Q: The target is a dCMP deaminase family protein from a Neisseriaceae bacterium.

Target sequence: MEYQQKWDQRLLDMAQFVSGWSKDPSTQVGAVIVDEDNRIVSVGYNGFAKKVKDCKNRLNNRDIKYKMIVHGEINAILFANKSTKGCTLYTYPFMPCSNCAPIIINSGIKRVVSYLDNNPRWTESFKLSTEQFSEAEVELILVERKKS

Starting minibinder: QMVITILPGSFNPSTLTPILRVRAPSGEILDAARRVIALAKRIGYDAEVIEYEPGDGDDDDDDIVFLRARRR

Structure prediction before any mutation:
Amino acid sequence: MEYQQKWDQRLLDMAQFVSGWSKDPSTQVGAVIVDEDNRIVSVGYNGFAKKVKDCKNRLNNRDIKYKMIVHGEINAILFANKSTKGCTLYTYPFMPCSNCAPIIINSGIKRVVSYLDNNPRWTESFKLSTEQFSEAEVELILVERKKS
Amino acid sequence: QMVITILPGSFNPSTLTPILRVRAPSGEILDAARRVIALAKRIGYDAEVIEYEPGDGDDDDDDIVFLRARRR
Repeated sequence: MEYQQKWDQRLLDMAQFVSGWSKDPSTQVGAVIVDEDNRIVSVGYNGFAKKVKDCKNRLNNRDIKYKMIVHGEINAILFANKSTKGCTLYTYPFMPCSNCAPIIINSGIKRVVSYLDNNPRWTESFKLSTEQFSEAEVELILVERKKS
Repeated sequence: QMVITILPGSFNPSTLTPILRVRAPSGEILDAARRVIALAKRIGYDAEVIEYEPGDGDDDDDDIVFLRARRR
């Protein structure tokens, strides 16, 4: 437990670092997938698909952006060059949304670690994600950020 | 630092009684449990404490509280 808790914090820090690569002007999401030995399998951040032009006109238009963006955790799964079965997924700044949860489940990820987020905008999505992870026997760990 | 674990396999829509494990420093565990009960209520669950495991007083002075959540 203590050994893995230290790794969970390191890998959340790494997910935060990866999120800084995102060009999204509002929400920058980073994801890291590791195997059972905490070896990195992949990273991902939210963005448009490979070779799709991510110009400011598209990124600053919310209607276009929401329809074209690929979520960071989905990119991490897609960029993995080995099976994600039994892996742990770290996401920053908050847990996966309800649309990503079934994809994460079907990828064989067994454990998801994220920061606790209380933003009421996402409450319903995070509720549905939590229910899906629990039913699918995916462990969900929510870490509170330090207050200072 | 508070850490919430939603235990795998504990949620069932027909039973609606997932178990939450809350870990926090022993000086903060009561407040942490209250905050988790409030969070659960916001998403439609009534949560109550079912077990308390005090820390052993070493350098990692964390306590654990288990909550049972029921859909309202």

All structures here are predicted, and every binding verdict is computed from them rather than measured.

The binder's loop residue Pro8 rests against target Glu137 and Glu139. Is P8E tolerated without loss of affinity?

A: No, predicted affinity falls sharply, and no reliable binding arrangement emerges. An acid beside two glutamates may be repelled, and the loop also loses proline's rigidity.

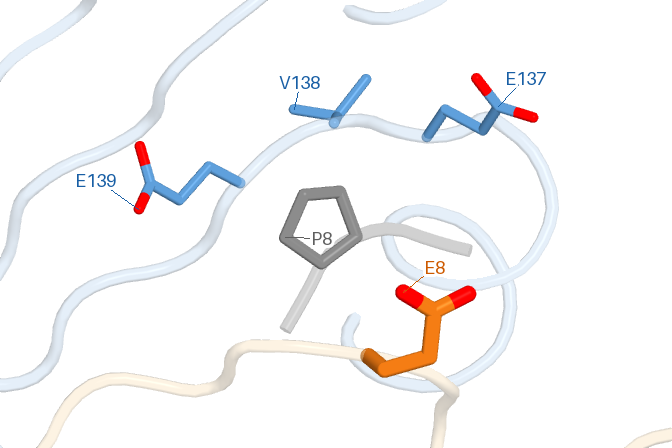
P8E overlaid on the earlier pose, with the old side chain gray, the new one orange, and target Glu137, Val138 and Glu139 blue. Each close-up shows one of several predicted models, with close polar atoms joined by dashes; the discussion ignores those that don't recur across predictions.

Q: Would P8K, putting a positive charge by those glutamates, help or hurt?

A: It is predicted to hurt badly, again leaving the binder's placement uncertain. Since both charges fail, proline's shape probably matters more than charge here.

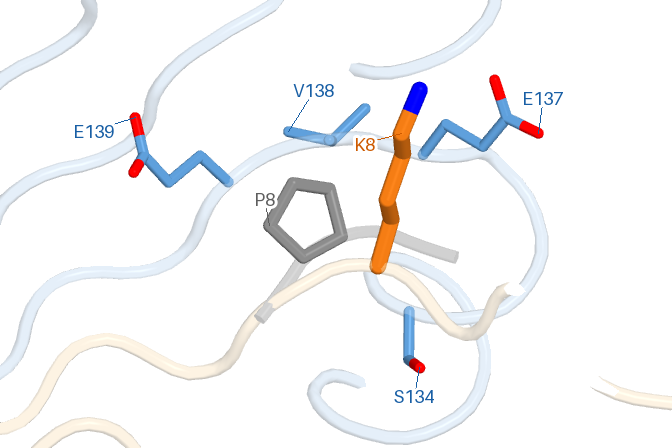
P8K with target Ser134, Glu137, Val138 and Glu139.

Q: Binder Met2, in the opening loop, touches target Glu144 and shares a backbone hydrogen bond with it. Would M2L hurt how the binder sticks?

A: Yes, it's predicted to hurt. Leucine keeps both interactions, so the contacts don't explain the loss.

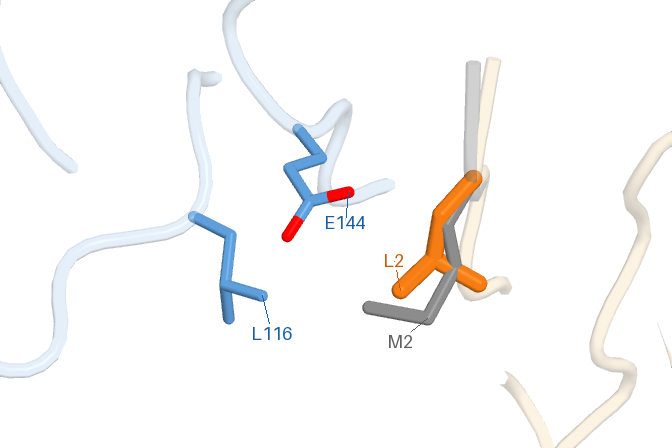
M2L with target Leu116 and Glu144.

Q: I only have budget for variants that improve binding. Binder Pro13 has no stable target contact, helical Ile43 touches target Lys127 and makes a backbone hydrogen bond to it, and loop residue Tyr45 hydrogen-bonds to target Glu131. Does P13E/I43R/Y45I qualify?

A: It doesn't; predicted binding goes down. Binder Glu13 and Ile45 find no lasting partner, while Arg43 only grazes target Asp117, Thr123, Phe126 and Lys127. The lost hydrogen bonds may matter, but no single edit can be blamed.

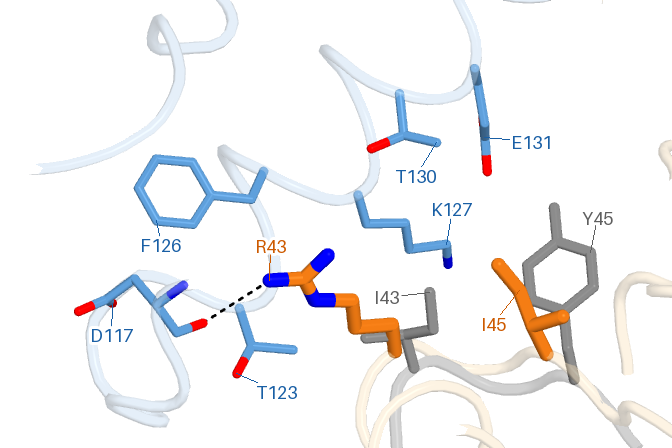
I43R/Y45I with target Asp117, Thr123, Phe126, Lys127 and Glu131.

Q: Asp62, on the binder's fourth strand, has no regular target partner. Does D62V strengthen the binder's hold?

A: Yes, it strengthens modelled binding, and this variant becomes the baseline. Val62 has no regular partner either, but binder Ser10 gains hydrogen bonds to target Ser134, and binder Arg23 shifts its packing from target Gln5 to Met1. Valine suits strands, so it may act indirectly by steadying the fold.

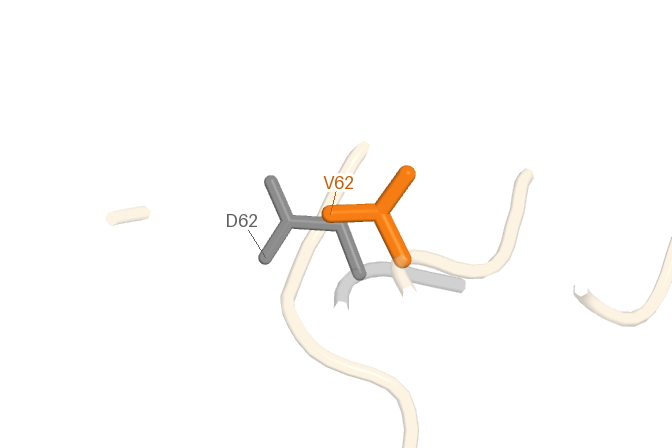
D62V, with no target residue near enough to draw.

Q: Ile6, on the binder's first strand, nestles against target Thr130, Leu140 and Leu142, pairing backbones with Leu140. What does I6A do to binding?

A: It greatly weakens predicted binding, and no convincing complex forms. Alanine probably leaves a hydrophobic gap that nothing in this baseline fills.

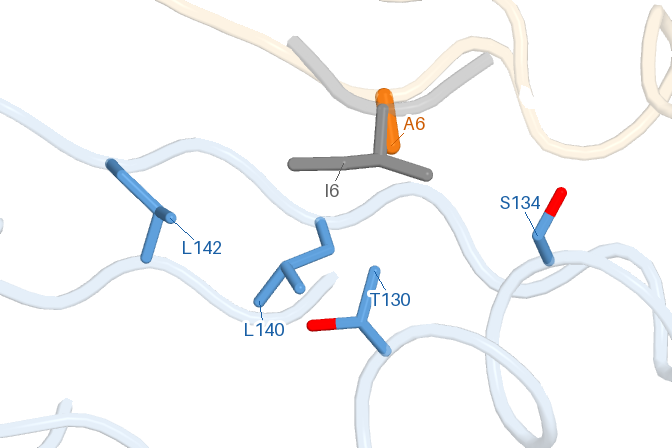
I6A overlaid on the earlier pose, with target Thr130, Ser134, Leu140 and Leu142.

Q: In the binder's loops, Met2 and Gly9 bond to the backbones of target Glu144 and Ser134, respectively, while Arg71 forms a salt bridge with target Glu131 near Lys127. Is M2K/G9R/R71Y tolerated?

A: No, much of the computed affinity is lost, and the new contacts are uncertain. Tyrosine cannot keep the salt bridge, and arginine may not fit where glycine does, but their effects aren't separated.

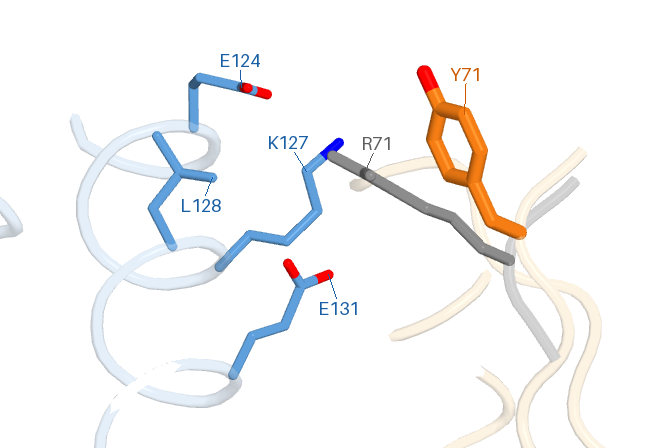
R71Y overlaid on the earlier pose, with target Glu124, Lys127, Leu128 and Glu131.

Q: In this baseline, binder Ile43 leans on target Thr123. Would I43V help or hurt?

A: Hurt, according to the prediction. Valine meets target Lys127 instead, and binder Leu7, Gly9 and Ser10 lose backbone hydrogen bonds to target Ser134. The shorter side chain may shift how the binder sits.

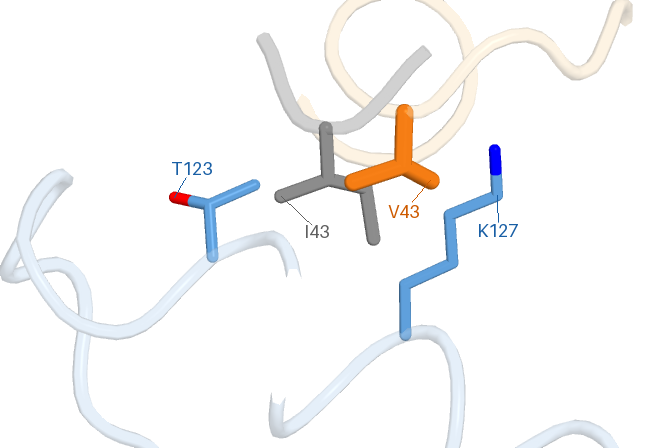
I43V with target Thr123 and Lys127.

Q: Binder Ile6 contacts target Thr130, Leu140 and Leu142, whereas Pro18 on the binder's second strand and Ile37 in its helix lack consistent contacts. Would I6A/P18L/I37R hurt?

A: No, it is expected to help a great deal, and it becomes the baseline. Binder Ala6 keeps the packing and backbone bond with target Leu140, and binder Leu18 brushes target Thr130 and Ser134. Leucine may fill space that isoleucine vacates, which would explain why I6A fares badly alone, though I37R could also contribute.

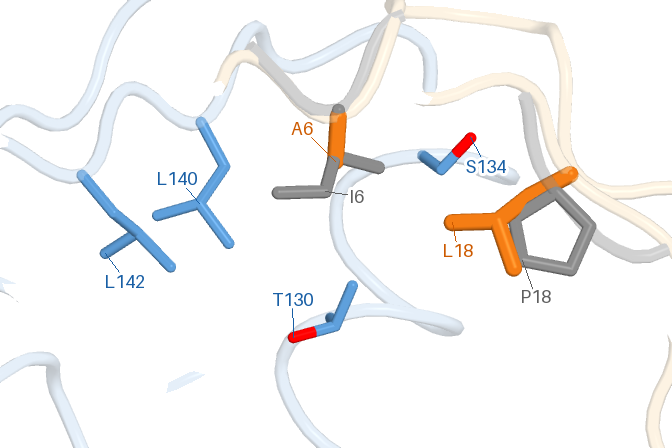
I6A/P18L with target Thr130, Ser134, Leu140 and Leu142.

Q: In the binder's helix, Leu30 has no lasting target contact and Ile43 touches target Thr123. Does L30A/I43V earn a place in my budget?

A: It does; predicted binding goes up, and both edits join the baseline. Binder Val43 reaches both target Thr123 and Lys127, while Ala30 stays unengaged. Because I43V alone is unfavorable in the earlier baseline, the gain may depend on L30A or on the edits adopted since.

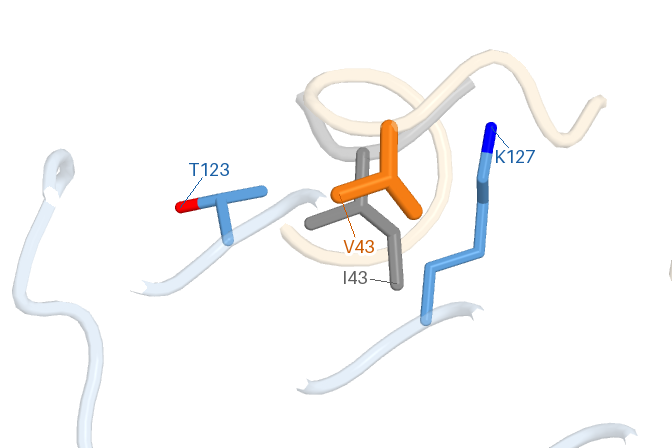
I43V with target Thr123 and Lys127.

Q: Binder Met2 still lies against target Glu144, bonded backbone to backbone. Does M2K alone strengthen the hold?

A: No, modelled binding gets far weaker, with no dependable docking. Lysine might seem a match for glutamate, but as leucine also loses ground, this site probably favors methionine's unbranched, nonpolar chain.

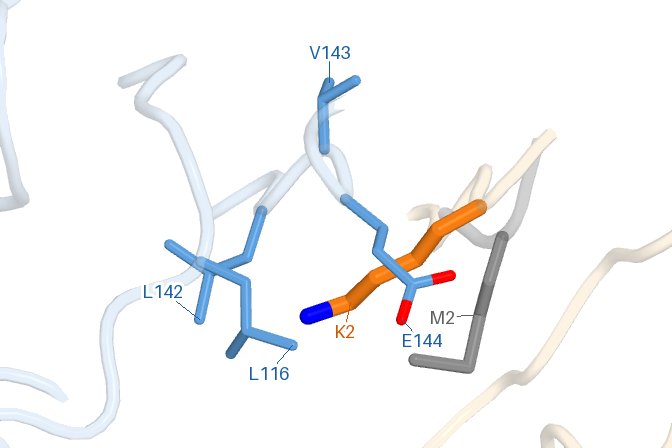
M2K overlaid on the earlier pose, with target Leu116, Leu142, Val143 and Glu144.

Q: On the binder's strands, Thr5 touches target Glu139 and Arg21 forms a salt bridge with it. Binder Phe11, in a loop, covers target Glu131, Ser134 and Glu135. What does T5D/F11M/R21W do?

A: It severely weakens predicted binding and leaves the complex unresolved. Adding an acid beside target Glu139 while removing its positive partner is a plausible cause, as is losing the ring of binder Phe11.

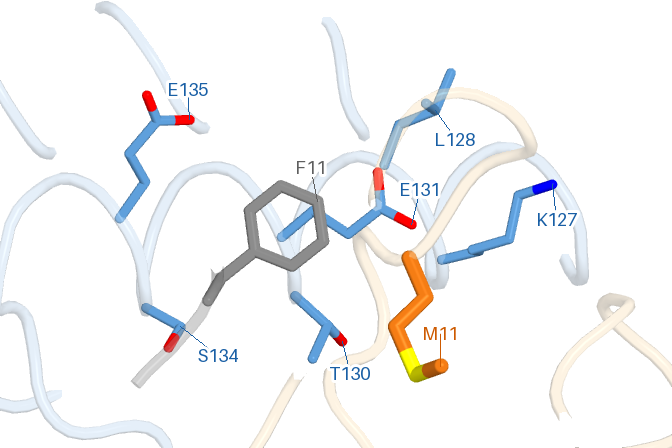
F11M overlaid on the earlier pose, with target residues including Glu131, Ser134 and Glu135.

Q: Binder Gly9 and Phe11 both make backbone hydrogen bonds to target Ser134, with the ring lying along the target's helix. Is G9L/F11A tolerated without loss of affinity?

A: No, expected affinity drops steeply, and the binder cannot be placed with confidence. Leucine may strain a turn that needs glycine, and alanine removes the ring's packing surface. Either or both could be responsible.

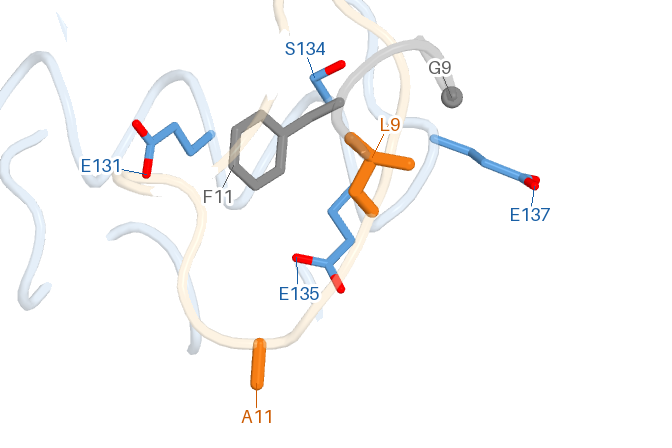
G9L/F11A overlaid on the earlier pose, with target Glu131, Ser134, Glu135 and Glu137.

Q: Binder strand residue Ile4 touches target Leu116 and pairs backbones with Leu142. In the binder's helix, Arg42 skims target Asn118, and Val43 meets target Thr123 and Lys127. Would I4V/R42G/V43I help or hurt?

A: It is predicted to hurt. Binder Val4 keeps its backbone bond but loses target Leu116, Gly42 just brushes target Thr123, and Ile43 retains only Thr123. Reduced packing and a helix loosened by glycine are both possible reasons.

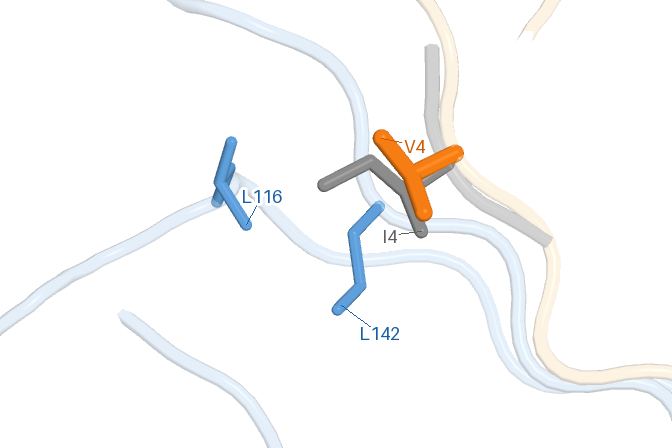
I4V with target Leu116 and Leu142.

Q: Leu39, in the binder's helix, also sits against target Leu116. Would L39F hurt how the binder sticks?

A: Yes, computed binding weakens. Phenylalanine touches target Leu116 and Asn118, while binder Val43 trades its packing against target Lys127 for a backbone hydrogen bond. The larger ring may nudge the helix out of its better fit.

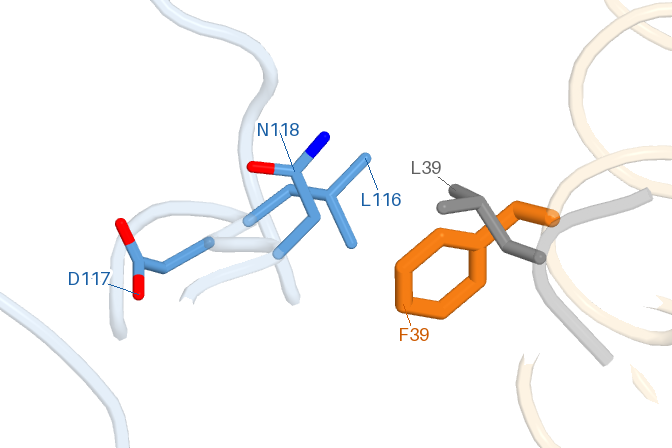
L39F with target Leu116, Asp117 and Asn118.

Q: Binder Pro8 still rests on target Glu137 and Glu139. If I only pay for improvements, does P8I qualify?

A: It doesn't; predicted binding goes far down, with no trustworthy arrangement. A nonpolar replacement fails like the charged ones, suggesting that proline's ring holds this loop in shape.

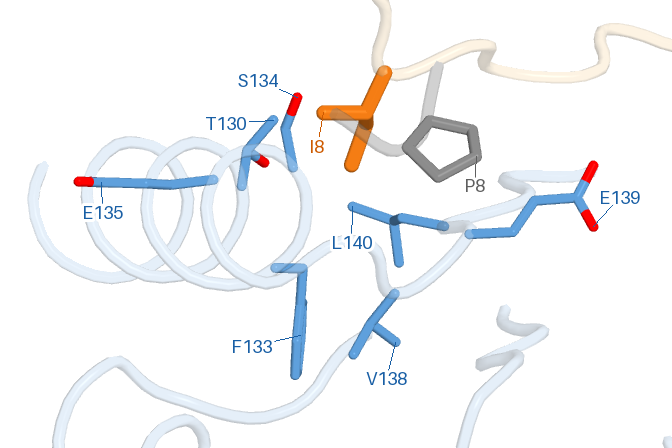
P8I overlaid on the earlier pose, with target residues including Phe133, Ser134, Val138 and Glu139.

Q: Binder Arg23, on the second strand, hydrogen-bonds to target Gln5. Binder Tyr45 and Arg71 sit by target Lys127 and engage Glu131 through a hydrogen bond and a salt bridge, respectively. Does R23H/Y45F/R71K strengthen the hold?

A: No, modelled binding gets much weaker. Binder Lys71 keeps the salt bridge and Phe45 still touches target Lys127, but the hydrogen bonds from positions 23 and 45 disappear. Those losses are likely contributors, though neither is isolated.

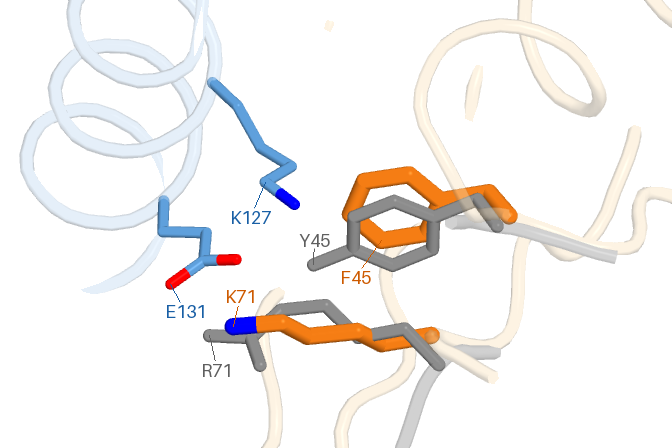
Y45F/R71K with target Lys127 and Glu131.

Q: Which design comes out best overall?

A: The baseline carrying I6A/P18L/L30A/I37R/I43V/D62V. It is predicted to bind far better than the starting design, with a confidently modelled interface.

Final sequence: QMVITALPGSFNPSTLTLILRVRAPSGEIADAARRVRALAKRVGYDAEVIEYEPGDGDDDDVDIVFLRARRR

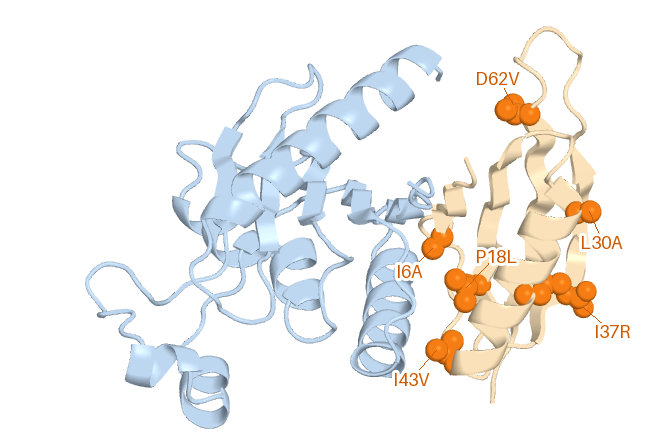
The whole final complex, with the target pale blue, the binder pale orange, and side chains that differ from the start as orange spheres.

Q: What does this target want from a binder?

A: The predictions favor a binder whose positions 2, 4 and 6 pair backbones with target Glu144, Leu142 and Leu140, followed by a loop that hydrogen-bonds to target Ser134. On the binder, they prefer unbranched Met2, rigid Pro8, and aliphatic Ile4 and Leu39 against target Leu116. Small Ala6 is favored alongside Leu18 and Arg37, and Val43 in the later baseline with Ala30, so both depend on context. Val62 appears to help from outside the interface.

Combined edits also suggest keeping the binder's tiny Gly9, aromatic Phe11 and polar partners: Arg21 for target Glu139, Arg23 for target Gln5, and Tyr45 with a positive residue at 71 for target Glu131. The predictions argue against replacing Pro8, enlarging position 39, shrinking position 6 on its own, or adding lysine merely because a target glutamate is nearby.